Edits to a minibinder against a bacterial phosphohydrolase

The target is a bacterial phosphohydrolase, with this sequence: MVAFSAALLLYRETDTGIEVLLGHPGGPFWARKDDGAWSIPKGEYQPDESAWDAARREFEEETGHRPPDGTPIDLGELRQPSGKRIHAYAMCGELDPATATSNTFDLEWPRGSGSFTSFPEIDRVEWFTTGEARSKLVTGQRPFIDRLEEGIT

The starting minibinder, which is the first baseline, has this sequence: DEAERREHAIVLVALLRKSPEAKRLFERAARAAGRRLEDLTGLELLDIALELMAEDGSARKEFYEIYNGVPTIEEMMEELRAQ

Computed backbone of the complex, before any changes:
Amino acid sequence: MVAFSAALLLYRETDTGIEVLLGHPGGPFWARKDDGAWSIPKGEYQPDESAWDAARREFEEETGHRPPDGTPIDLGELRQPSGKRIHAYAMCGELDPATATSNTFDLEWPRGSGSFTSFPEIDRVEWFTTGEARSKLVTGQRPFIDRLEEGIT
Amino acid sequence: DEAERREHAIVLVALLRKSPEAKRLFERAARAAGRRLEDLTGLELLDIALELMAEDGSARKEFYEIYNGVPTIEEMMEELRAQ
């Protein structure tokens, strides 16, 4: 079965425009990666769970925050280069990046050292303008920014 | 910065050589990029693998399980003694 992911794109309106909340992958391979490395908080789900329920669940797992209540904007699905599908939703809300938390994983780093270090799965979240987000996001997720802008106008 | 990239590429090449699971994962990454694994340099492999894993969190988790699961010689000897 093709794996499906559900994503929740938190956005806010500021004096200078729309900003969106993105997450950066943790671990030593991404420590110096920026443009093209960020993603919308998301995770896999099975057909017996609704995409919206999965999007809310994964948002909380990856940020440590419950998503806002209310009716989301449905951004639809996009197929990724890997063949996986992402269904995204948008919600208007606020979140202080300094308070975000995520699950961790252990990694032998450097390899062969015998030393294990704990790394967060998402090492930070941050607000970006929609223009910035188009550069920060992995390529396959970038069209969700256009869909967000379309959905809030 | 370039030295770090080269070190990361060496790690992936080592995993590719030692782990059938890594080979399968990296073949998926190459296909997503429209490439064949056998045609990639180590630095190209690094970039392509990181692109898949940035897109796909489960691929990233799978990579880390593979990474941690390739035993050192000392770990292999300890496992044999424990059996």

Nothing here is measured: every structure and every outcome is a computed prediction.

The first variant changes binder Glu55 to Asp and Asp56 to Asn, and it scores far below the baseline. Glu55, in helix 3, packs against target Gln80 and hydrogen bonds to Ser82. The shorter Asp instead meets target Lys42, Val138 and Gln141. In the following loop, neutral Asn56 removes a like-charge pairing with target Glu44 but also gives up the salt bridge to Lys84. The new contacts apparently do not repay the lost ones, though either edit could be responsible.

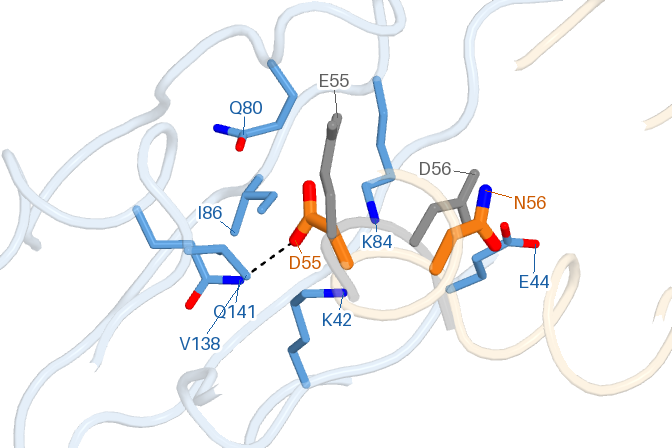
Binder Glu55 to Asp and Asp56 to Asn near target Lys42, Glu44, Lys84 and Gln141, with old side chains gray, new ones orange and target residues blue. Only one of the repeated predictions is pictured each time, with dashes for its possible hydrogen bonds; the text goes by what most predictions agree on, which may be fewer bonds.

Changing Leu50 to Val and Val70 to Lys sharply decreases predicted affinity. Leu50, in helix 3, lies against the rings of target Phe29 and Trp30, whereas the shorter Val reaches only Trp30. Binder Glu55 also loses its hydrogen bond to the backbone of target Ser82. Loop position 70 has no lasting contact before or after, so reduced packing at position 50 is the likelier cause.

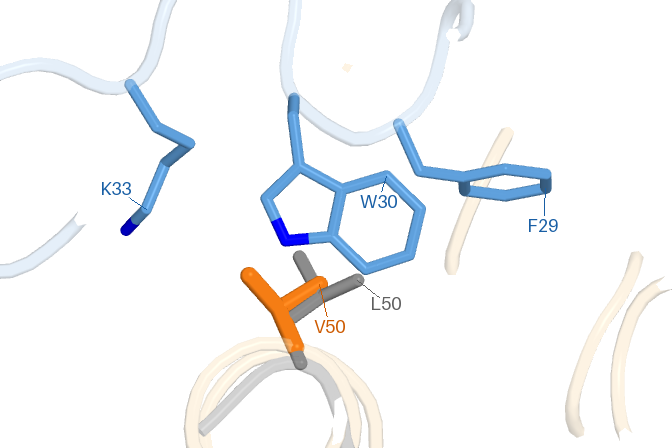
Binder Leu50 to Val, with target Phe29, Trp30 and Lys33.

With His8 to Leu and Val70 to Gln, the variant scores about level with the baseline, and neither edit is kept. Leu8 rests on target Phe29 from helix 1 just as His did, and position 70 still has no steady partner. Elsewhere, binder Ala32 reaches target Pro81 and binder Glu74 pairs with target Arg111, to no net benefit. The contact at position 8 seems not to require histidine.

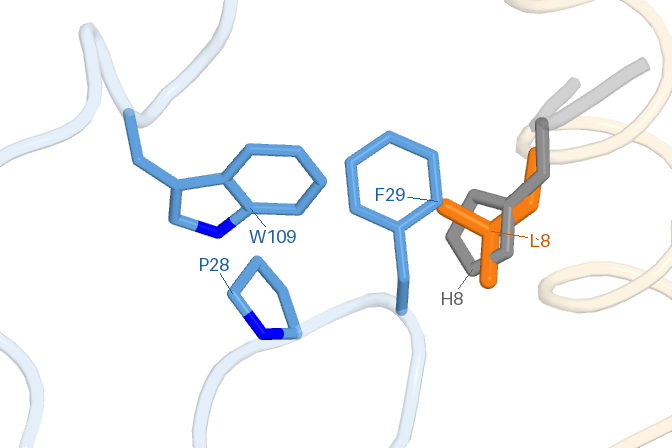
Binder His8 to Leu, with target Pro28, Phe29 and Trp109.

The pairing of Asp1 to Lys with Glu51 to Ile is computed to be unfavorable. At the binder's N-terminus, Asp1 forms a salt bridge with target Arg32. Lys can lie alongside that arginine but carries the same charge, so the attraction disappears. This plausibly explains the decline, since position 51 in helix 3 makes no persistent contact as either Glu or Ile.

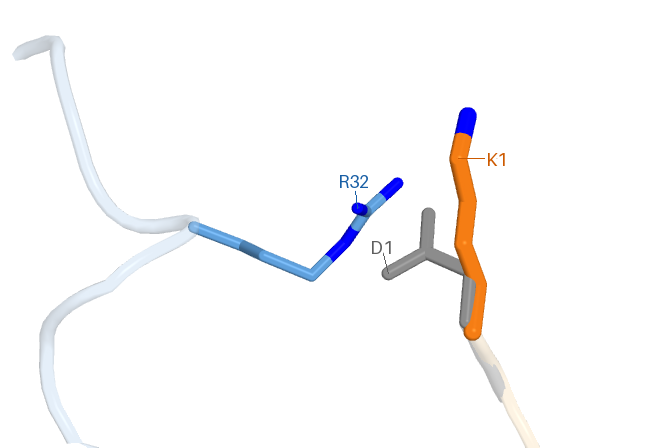
Binder Asp1 to Lys, beside target Arg32.

A variant carrying Gly57 to Ala and Arg60 to Asp underperforms severely in silico. It cannot be placed reliably on the target, so only the old contacts offer clues. Both positions are in helix 4, where Gly57 grazes target Lys42 and Arg60 packs against target Pro25 and Trp30. Asp lacks arginine's long hydrocarbon stem and reverses its charge, which could undo that packing, but the added methyl at position 57 may also contribute.

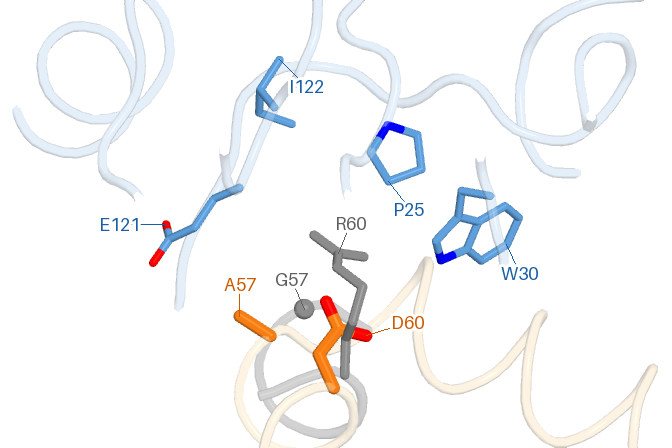
Binder Arg60 to Asp and Gly57 to Ala, with target Pro25, Trp30 and Glu121.

Predicted affinity decreases with Tyr64 to Asn and Tyr67 to Asn, both in helix 4. Asn64 still touches target Phe105 and Leu107 but loses the hydrogen bond to the Gly26 backbone. Asn67 keeps target Leu107 and the bond to the Glu108 backbone, and adds a backbone bond to Arg111, yet it no longer packs against Phe29, Glu108 or Arg111. Small amides seem able to supply some polar contacts without covering the surface that the rings did.

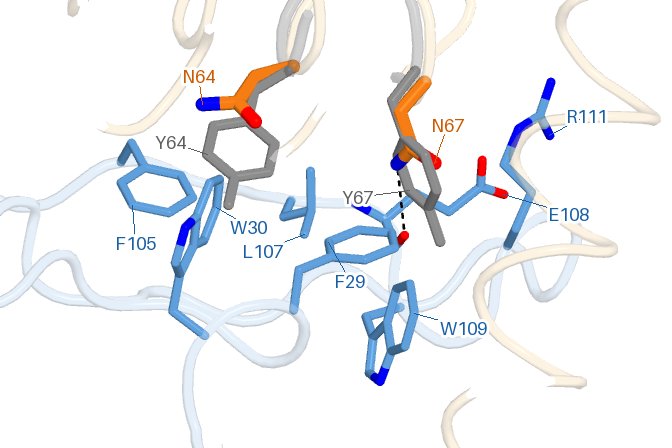
Binder Tyr64 to Asn and Tyr67 to Asn, with target Phe29, Phe105, Leu107 and Arg111.

Next come Met53 to Glu and Gly57 to Asn, which together score far below the baseline. No dependable bound arrangement emerges. Met53, in helix 3, normally lies against target Trp30, and a carboxylate is probably a poor substitute for a flexible nonpolar chain there, because burying a charge is costly. Asn57 also adds bulk close to target Lys42, and the two effects cannot be separated.

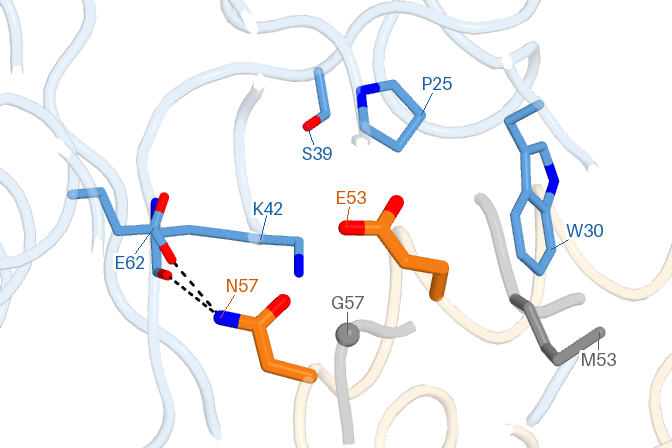
Binder Met53 to Glu and Gly57 to Asn, with target Trp30, Ser39 and Lys42.

Combining Asp1 to Thr with Phe63 to Val is computed to be strongly unfavorable, and the binder's position becomes uncertain. Neutral Thr cannot make the salt bridge that Asp1 has with target Arg32. Phe63, in helix 4, meets target Phe29 ring against ring, and Val is both smaller and less suited to a helix. The Lys1 variant lost the same salt bridge with a milder decline, which points tentatively to position 63.

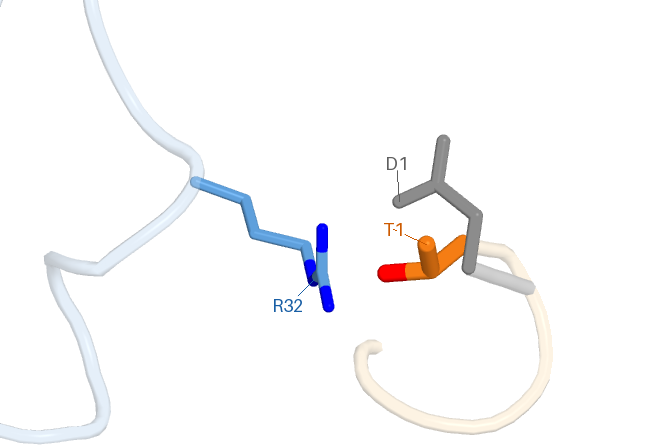
Binder Asp1 to Thr, beside target Arg32.

The variant with Tyr67 to Glu and Asn68 to His falls far below the baseline in silico. The binder docks differently, with only a backbone hydrogen bond from Glu67 and a glancing touch from His68, both to target Arg111. Gone are the tyrosine's broad packing and the contacts of Asn68, which bonds to the backbone of target Asp106 and Glu108 and rests on Leu107 and Phe116. This end of helix 4 probably helps align the binder along the target strand.

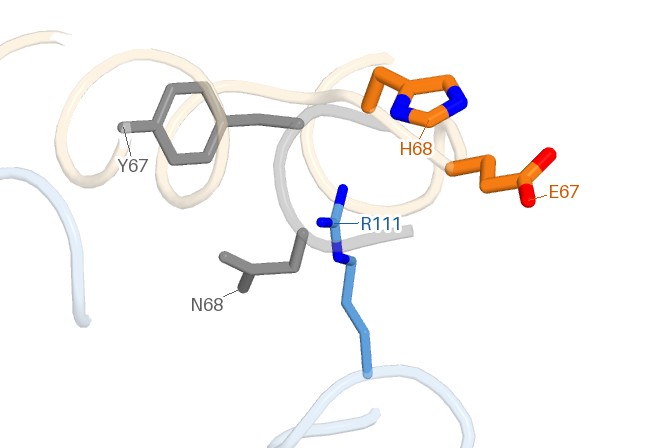
Binder Tyr67 to Glu and Asn68 to His near target Arg111, with the old binder laid onto the new pose.

Editing Leu12 to Arg and Phe63 to Ile greatly decreases predicted affinity and leaves no trustworthy model of the complex. In the baseline, Leu12 from helix 1 and Phe63 from helix 4 converge on target Phe29. Arg would bring a charge into this nonpolar cluster, while Ile removes a flat aromatic face. Both variants that replace Phe63 fare badly, suggesting that its ring matters, although neither isolates it.

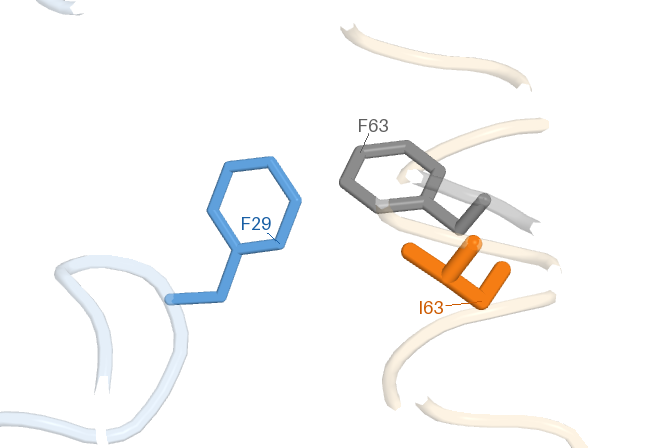
Binder Phe63 to Ile, beside target Phe29.

Glu51 to Phe together with Tyr64 to Ser is computed to be highly unfavorable. Here too the bound position is unresolved. Ser is probably too short to replace the tyrosine's packing against target Phe105 and Leu107 or its hydrogen bond to the Gly26 backbone. Binder Glu51 has no steady contact to lose, but a bulky ring in its place could cause trouble of its own.

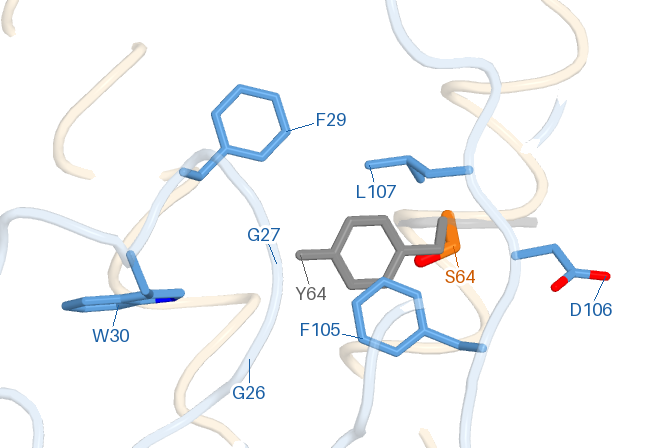
Binder Tyr64 to Ser, with target Gly26, Phe105 and Leu107.

With Leu15 to Tyr and Ser58 to Asn, the design scores far below the baseline. Position 15 in helix 1 makes no lasting contact either way, and Asn58 in helix 4 keeps serine's hydrogen bond to target Glu44 while adding some packing, so the local contacts do not explain the drop. Farther away, binder Leu25 and Arg28 take over target Ser82 from binder Glu55, and binder Tyr67 loses its bond to the target Glu108 backbone. A less favorable seating is one possible reading.

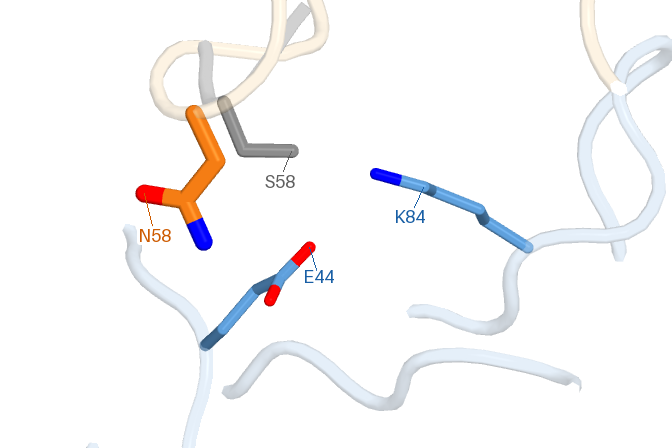
Binder Ser58 to Asn, with target Glu44 and Lys84.

The combination of Leu15 to Glu and Arg60 to Lys underperforms by a wide margin in silico. Salt bridges appear from Glu15 to target Arg111, from Lys60 to target Glu121, and from binder Asp47 to target Lys33. However, position 60 stops packing against target Pro25 and Trp30, and binder Tyr64 loses its bond to target Gly26. The ion pairs apparently cannot compensate, which suggests that Arg60 offers more than a positive charge.

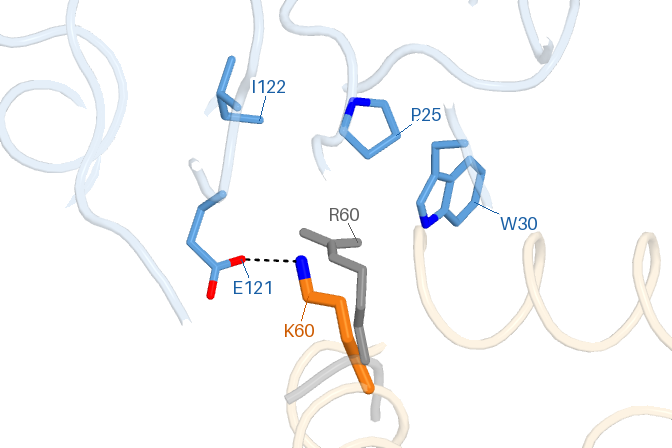
Binder Arg60 to Lys, with target Pro25, Trp30 and Glu121.

Changing Glu55 to Ala and Lys61 to Arg increases predicted affinity, and both edits enter the baseline. Ala55 gives up target Gln80 and Ser82, keeps its backbone hydrogen bond to Lys42, and sets its methyl against nonpolar Val138. In helix 4, Arg61 forms a salt bridge with target Glu121, which Lys only brushed. Binder Ala32 also gains target Pro81 and Ser82, and binder Ala54 meets target Ala37. A small, uncharged residue at position 55 may let the surfaces close up, though the gain belongs to the pair.

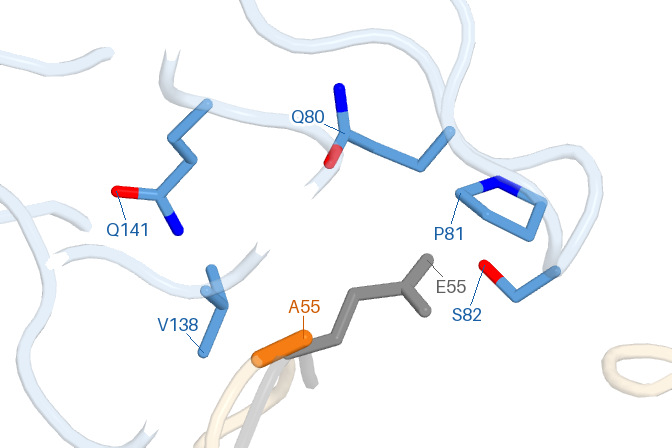
Binder Glu55 to Ala, with target Gln80, Ser82 and Val138.

A variant adding Leu52 to Tyr and Tyr64 to Arg outperforms this baseline in silico and replaces it. Tyr52, in helix 3, lies against target Ser82, which Leu scarcely reached. Arg64 loses the bond to target Gly26 but preserves packing against Phe105 and Leu107, and it takes over the salt bridge to target Glu121 from binder Arg61. Unlike Asn or Ser, arginine seems to offer both length and a useful charge here. Binder Asp47 also pairs with target Lys33, and binder Leu50 gains contacts with target Phe29 and Trp30. Neither edit can be credited alone.

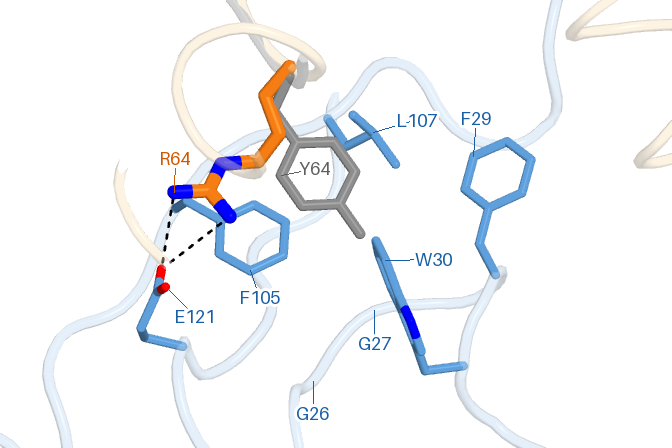
Binder Tyr64 to Arg, with target Gly26, Phe105, Leu107 and Glu121.

Leu12 to Gln with Tyr67 to Arg scores far below the updated baseline. Position 12 merely trades a faint touch on target Phe29 for one on Arg111. Arg67 keeps the tyrosine's hydrogen bonds and much of its packing, but places a positive charge beside target Arg111. In helix 1, binder His8 and Val11 leave target Phe29, and binder Glu4 loses its salt bridge to target Arg32. Repulsion and these losses probably outweigh the new packing by binder Ala54 and Thr72.

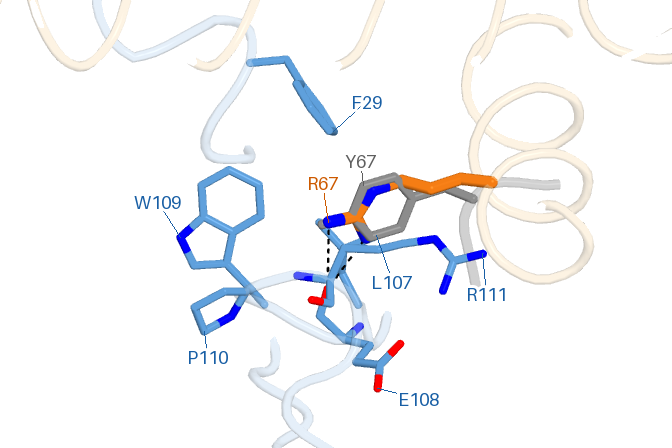
Binder Tyr67 to Arg, with target Phe29, Leu107, Trp109 and Arg111.

The pairing of His8 to Ile with Gly57 to His is computed to be unfavorable, so the baseline stands. Ile8 maintains the contact with target Phe29, and His57 packs against and hydrogen bonds to target Glu121, which Gly hardly touched. Binder Glu51 and Ala54 also gain packing, against target Val138 and Trp30 respectively. These contacts do not account for the decline.

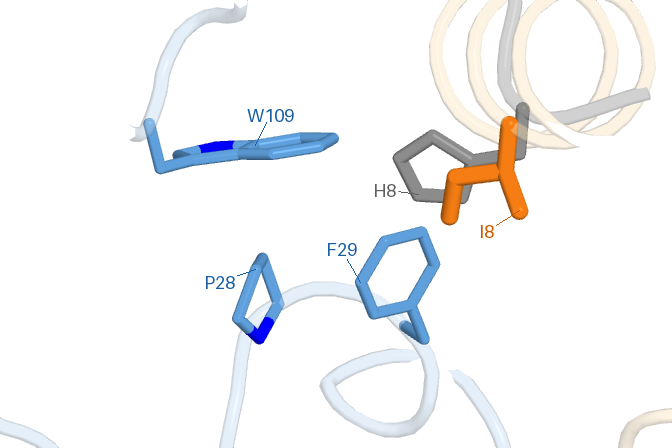
Binder His8 to Ile, with target Pro28, Phe29 and Trp109.

The best design overall carries Glu55 to Ala, Lys61 to Arg, Leu52 to Tyr and Tyr64 to Arg. It scores far above the starting design, and its interface is predicted with confidence.

Its sequence is: DEAERREHAIVLVALLRKSPEAKRLFERAARAAGRRLEDLTGLELLDIALEYMAADGSARREFREIYNGVPTIEEMMEELRAQ

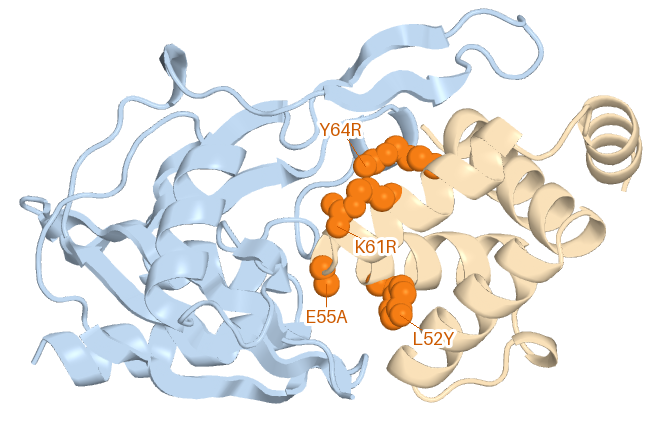
The whole final complex, with the target pale blue, the binder pale orange and side chains that differ from the start as orange spheres.

The predictions favor a binder that surrounds target Phe29 and Trp30 with ample nonpolar surface. That means Leu50, Met53 and aromatic Phe63 on the binder, with Arg60 lying across target Pro25 and Trp30 and reaching Glu121. Binder position 8 appears to accept His or Leu. Along the target strand from Phe105 to Glu108, the models prefer a long side chain at binder position 64, with Arg also pairing with target Glu121, an uncharged aromatic Tyr at 67, and Asn at 68 to hydrogen bond to the target backbone.

Around this core, the predictions favor a small Ala55 against target Val138, Tyr52 against target Ser82, and acidic binder residues facing target Arg32, Lys33 and Lys84. They also favor retaining binder Gly57 and Ser58, since every variant that enlarges either scores lower. They disfavor shortening the main packing residues, putting charges at binder positions 12, 53 or 67, and trading packing for extra salt bridges. Because every variant contains two edits, each single-position preference remains an inference.